# Recognition of an EthD family reductase by a nanobody

Target, an EthD family reductase: MSVSFFAIYRVPEDKAAFDKSYFEQHVPIVAKWPGIVETRIHKVTQPLGGSPELHVITEIVFASKEDAMAALGSEPGKESAQDLASWGGDKFITLMLAEPVEL

Starting nanobody, numbered sequentially along the chain: QVQLQESGGGLVQAGDSLRLSCAASGRTFDINSMGWFRQAPGKEREFVAASGWSTLYADSVKGRFTISRNNAKNTVYLQMNSLKPEDTAVYYCVATDLLGFSPSFFERGGAYWGQGTQVTVSS

The predicted pose of the binder on its target:
């Protein structure tokens, strides 16, 4: 079954600096991950309630959990982890795998 | 809960090598990342190496120390070569259920820490 890798970021102190590093530096590295079926990135424009406040929501769809784990363990996957740490994106991120629920 | 047991510490001379081991027991199927921190007398605990989403080393040990894992045994190793008196410290094993890719992930709540093993490097 397909599985989604989610990377969800809390609001950083400096959104402009975050966005520059994330979109100009990090996203191109993530685009090299093997096995990506689809990537969806949303910037939160209007909070509607709840905590914590979130800034960016990224979903990367894979055909299986095995494919998602292989991407995370790949060379570009490891490069992505190093990149996040290099500019402090790791301070804001929550990671998870999730399956779609058929309706 | 997870329990961590370090071993392999001791007294050695400058230039020598040591290999530390850390075995995890208990609810180990949740462990995604393991690593090592150290604390010298009168100093704050500092990061040494981690094996998680990526492999990371502190600059002070790069090229001298190598971290490795045996995931089937939930064991992490630290091969320490070309030891210096400055490497003298208590070495702590750390584990987390998160995909550790920076030292900050081990310092968040929910990480498991060992009791430590003493490494002493004489000149």

All structures and binding effects described here were computed, and only experiments could confirm them.

## The binder's CDR2 and CDR3 loops

The first variant carried S102N in CDR3, replacing a serine that hydrogen-bonded to target D90. The predicted outcome for binding was a steep decline from the starting design. The variant could not be placed reliably on the target, so its contacts were unknown. Asparagine may have been too long to present a hydrogen-bond donor where the serine hydroxyl had met the carboxylate.

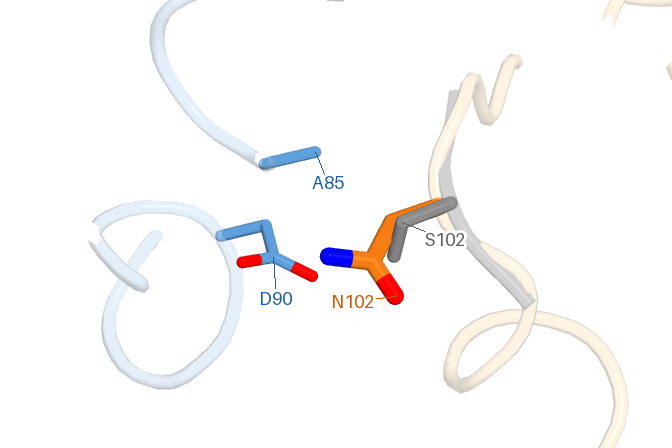
S102N laid onto the earlier pose near target A85 and D90, with the old side chain gray, the new one orange and target residues blue. These views use one predicted model apiece and draw its polar contacts as dashes; some don't hold up in repeat predictions, and the text doesn't count them.

W53Y altered a CDR2 tryptophan that lay against target W33, L72, G77, S80, A81 and L95 and hydrogen-bonded to the backbone of L72 and G77. In the prediction, this looked like a step backward. No dependable binding mode emerged. Although aromatic, tyrosine probably could not both fill this largely nonpolar site and reproduce the hydrogen-bond geometry of the indole.

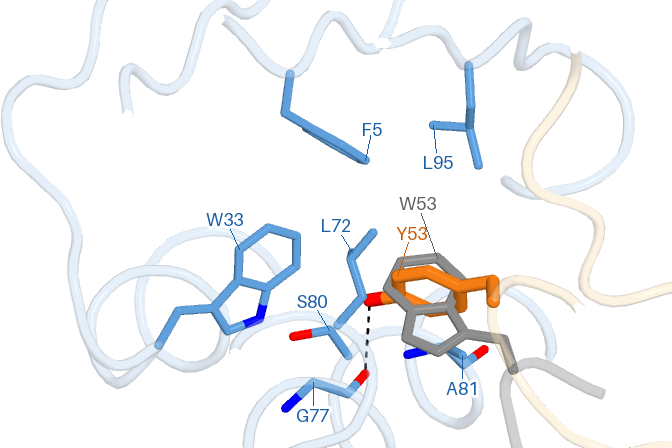
W53Y among target W33, L72, G77, S80, A81 and L95.

F101Y added a hydroxyl to a CDR3 ring that touched target A81, L84, D90, I93 and L95. With this substitution, the binder was expected to grip more tightly than the starting design, and it became the incumbent. Y101 touched fewer residues but rested on target A81 and hydrogen-bonded to its backbone. Elsewhere, binder W53 reached target L84, while binder S54 and the backbone of T55 gained hydrogen bonds to target Q82. The hydroxyl seemed to trade some nonpolar contact for a directional bond that also seated CDR2 better.

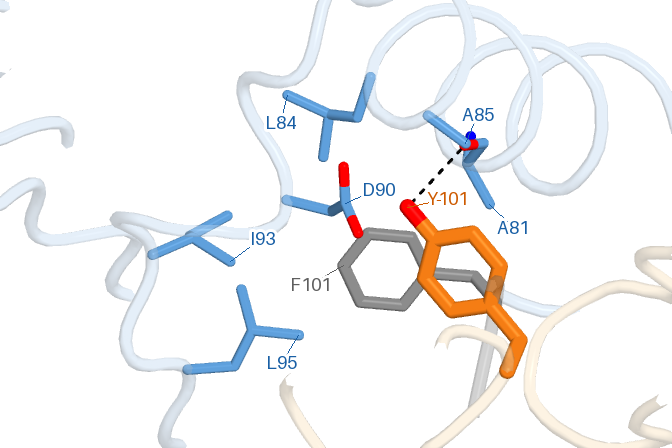
F101Y beside target A81, L84, D90, I93 and L95.

## Around target Q82 and I93

S54Y put a large ring in place of the CDR2 serine that touched and hydrogen-bonded to target Q82. Predicted affinity went sharply down. The modelled complex was too uncertain to interpret, but there was plausibly no room for tyrosine so close to the target helix.

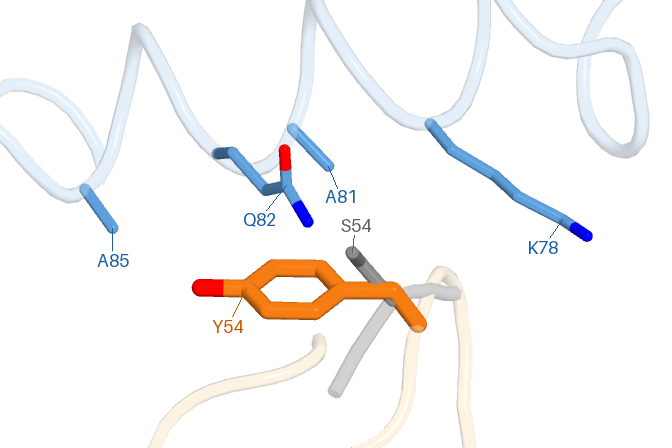
S54Y near target K78, A81, Q82 and A85.

R108Q neutralized a CDR3 arginine that hydrogen-bonded to the backbone of target I93 while lying near the like-charged target R10. For this variant, computed affinity declined. Q108 made no lasting contact, and binder W53 lost target L84, although binder L99 settled against target L72. Arginine's long reach toward the target backbone may have been worth more than any relief from charge repulsion.

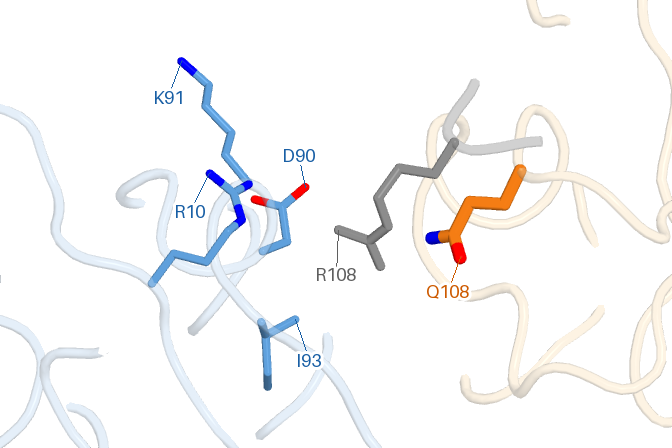
R108Q near target R10, D90, K91 and I93.

T55R changed a CDR2 residue that bonded to target Q82 through its own backbone. The substitution was predicted to be strongly unfavorable, and it left the binder without a well-defined position. A backbone bond did not explain such sensitivity to the side chain, though arginine's bulk or charge might have disturbed the loop.

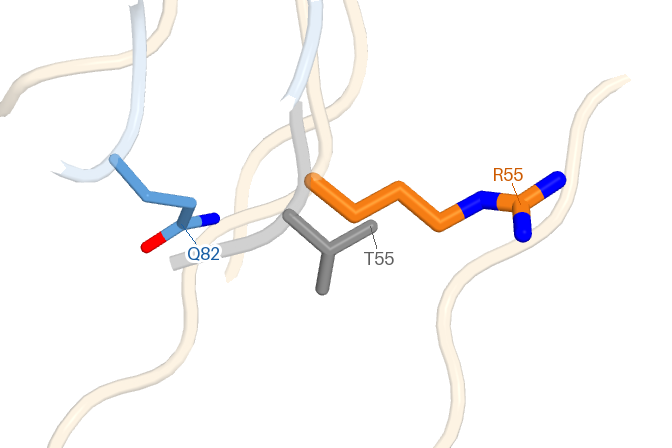
T55R beside target Q82.

F105V/R108L replaced two CDR3 residues, the phenylalanine resting on target L95 and the arginine bonded to the backbone of target I93. The computed result was a large decline in binding, with no trustworthy structure. A shorter side chain at 105 and the loss of hydrogen-bond donors at 108 could both have loosened the hold on the target strand.

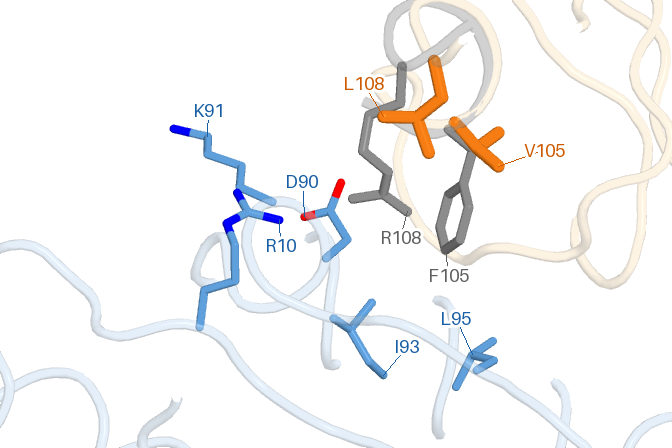
F105V/R108L laid onto the earlier pose near target R10, I93 and L95.

S54T/L56V/L99F changed the serine bonded to target Q82, a CDR2 leucine lying on target A85 and a CDR3 leucine that grazed target L72. This looked like a long step backward in predicted binding. No reliable contacts could be assigned. Valine may have fallen short of its partner, or phenylalanine may have crowded the interface, but the substitutions were not tested singly.

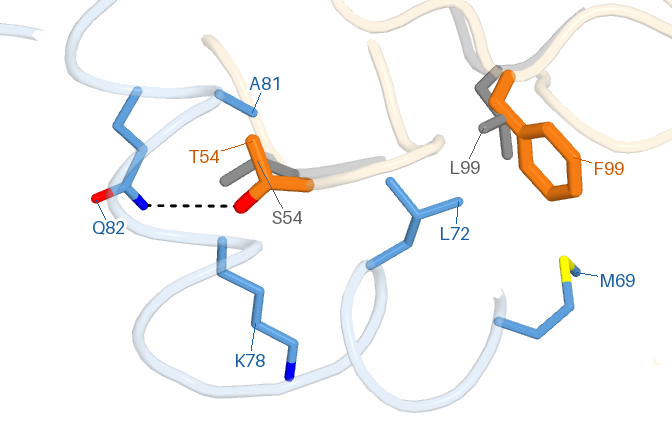
S54T and L99F with target L72, K78, A81 and Q82.

S54T/T96S paired the same substitution beside target Q82 with one at a CDR3 position that had no persistent target contact. The resulting binder was predicted to hold more tightly than the incumbent and replaced it, carrying F101Y along. T54 kept the hydrogen bond and packing with target Q82 and also touched K78 and A81, while binder S96 stayed out of contact. Threonine's extra methyl group was the likelier source of the gain, although an indirect effect of S96 remained possible. The previous variant's decline thus pointed toward L56V, L99F or both.

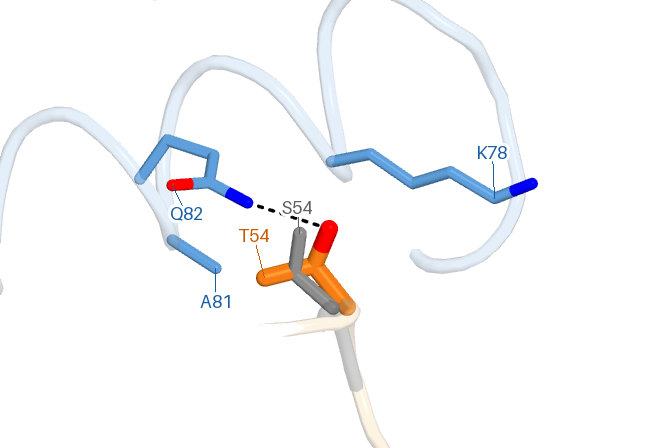
S54T against target K78, A81 and Q82.

## The helical surface from target K78 to K91

S102R/R108G removed both the serine that touched and hydrogen-bonded to target D90 and the arginine bonded to the backbone of target I93. Computed affinity fell far below the incumbent's, and no convincing complex formed. Arginine might have paired with the aspartate, yet this result, like that of S102N, was consistent with a site sized for serine. The loss of binder R108 may also have contributed.

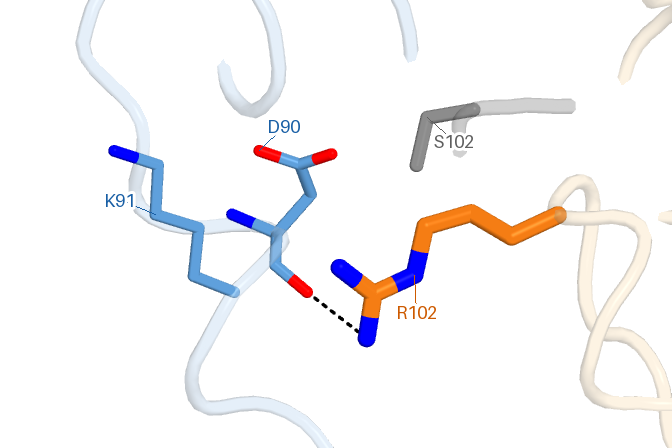
S102R near target D90 and K91.

T54G/L98K/Y101F stripped away the threonine side chain facing target K78, A81 and Q82, charged a CDR3 position with no stable contact, and removed the hydroxyl bonded to target A81. For this variant, predicted affinity declined greatly. G54 only brushed target A81, K98 found no partner, and F101 lay against target A81, L84 and D90 without the hydrogen bond. Binder W53 gained target S80, but binder F105 lost target I93. Weaker anchoring on the helix at both 54 and 101 was a likely cause.

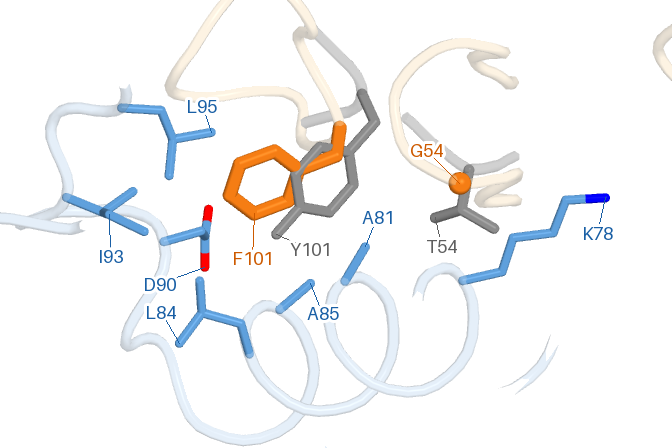
T54G and Y101F with target K78, A81, L84 and D90.

T54D/S104W altered that same threonine and a CDR3 serine in slight contact with target D90 and K91. The pair was computed to be highly unfavorable, and the binder's placement became uncertain. Aspartate would have brought a charge into a closely packed spot, and tryptophan might have been too bulky, but their effects could not be separated.

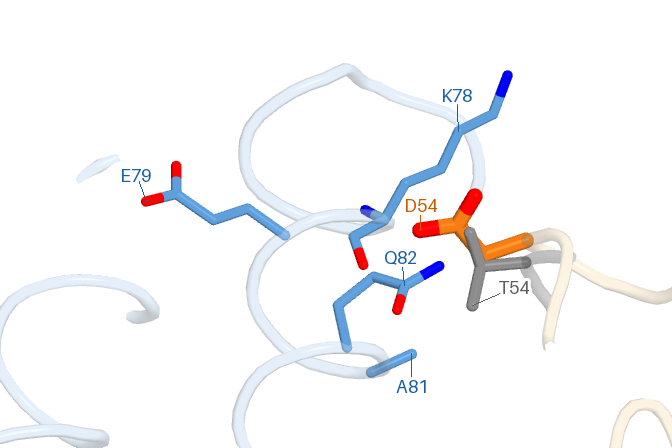
T54D laid onto the earlier pose near target K78, E79, A81 and Q82.

## The flanking positions of both loops

S104Y alone enlarged the serine that skimmed target D90 and K91. The predicted outcome was essentially no change in binding, and the incumbent stayed. Y104 packed against both residues, while binder R108 lost its bond to the backbone of target I93. The gain and the loss may have cancelled.

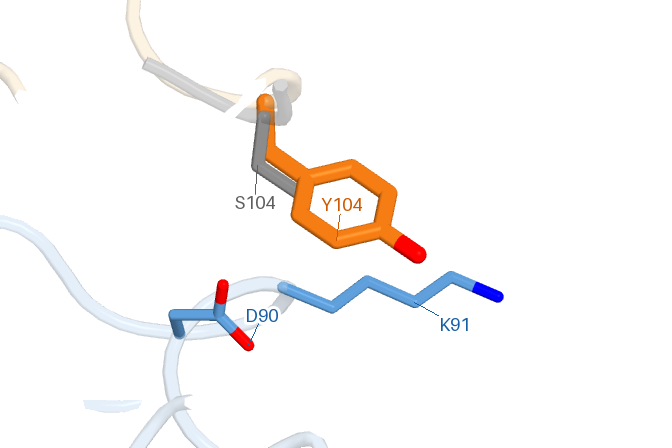
S104Y beside target D90 and K91.

T55V exchanged a hydroxyl for a methyl group on the residue whose backbone bonded to target Q82. In the prediction it looked like a wash, and it was not adopted. V55 preserved the backbone bond, suggesting that a compact, branched side chain served here with or without a hydroxyl.

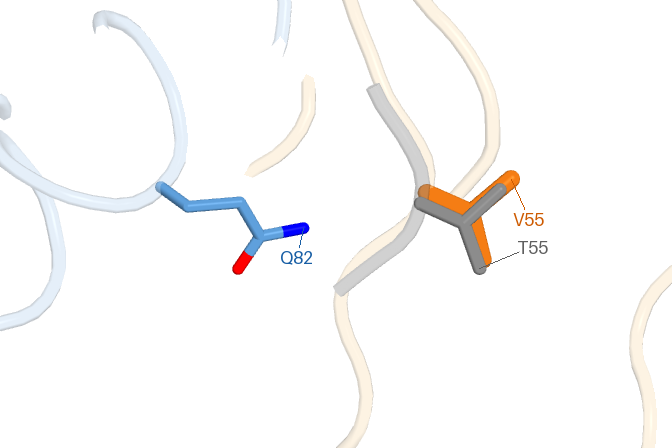
T55V beside target Q82.

L99E/F105Q made two nonpolar CDR3 residues polar, the leucine that grazed target L72 and the phenylalanine that covered target I93 and L95. So altered, the binder was expected to grip far more loosely than the incumbent. Its contacts could not be established, but burying polar groups against these aliphatic residues would probably have cost hydration with little in return.

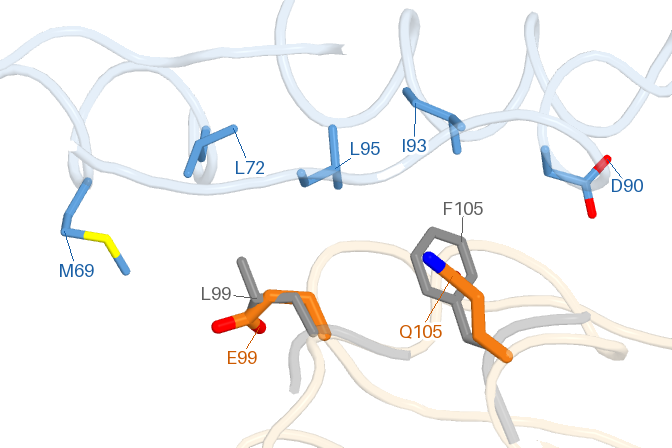
L99E/F105Q laid onto the earlier pose near target L72, I93 and L95.

T55V/S104Y/F105M combined the substitutions already tried beside target Q82 and beside D90 and K91 with a methionine in place of the ring on target I93 and L95. Predicted affinity went up, and this variant became the incumbent. V55 kept its backbone bond, Y104 lay against target D90 and K91, and M105 made only light contact with target D90, I93 and L95. Binder R108 bonded to the backbone of both target K91 and I93. Flexible methionine may have let Y104 pack without displacing R108, but F105M was never tested alone, so the gain belonged to the combination.

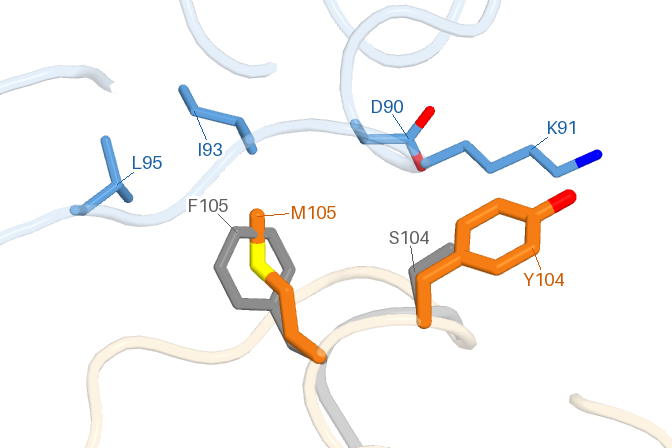
S104Y and F105M with target D90, K91, I93 and L95.

## The whole interface

The best design overall carried S54T/T55V/T96S/F101Y/S104Y/F105M. It was predicted to bind far better than the starting nanobody, through a confidently modelled interface.

Final sequence: QVQLQESGGGLVQAGDSLRLSCAASGRTFDINSMGWFRQAPGKEREFVAASGWTVLYADSVKGRFTISRNNAKNTVYLQMNSLKPEDTAVYYCVASDLLGYSPYMFERGGAYWGQGTQVTVSS

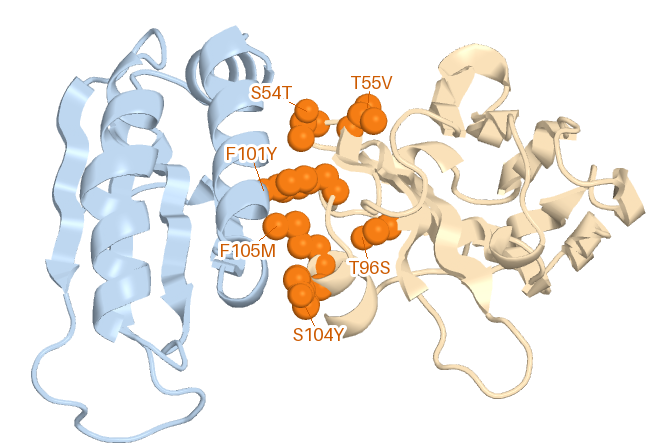
The final complex, with the target pale blue, the binder pale orange and side chains that differ from the start as orange spheres.

In the binder's CDR2, the predictions favored tryptophan at 53 for the nonpolar site around target W33, L72 and L95, and a small hydroxyl-bearing residue at 54, preferably threonine, against target Q82. Binder position 55 bonded through its backbone and accepted threonine or valine, while the best design retained leucine at 56 against target A85.

In CDR3, they favored tyrosine at 101 to bond to the backbone of target A81, serine at 102 for target D90, and arginine at 108 despite the nearby target R10. Binder position 105 appeared to need a sizeable nonpolar side chain, and tyrosine at 104 was part of a gain only alongside V55 and M105.

The predictions argued against a smaller ring at binder position 53, much larger residues at 54 or 55, a longer side chain at 102 and removal of the arginine at 108. Less certainly, because the evidence came from combined substitutions, they also disfavored glycine or aspartate at 54 and polar residues at 99 and 105.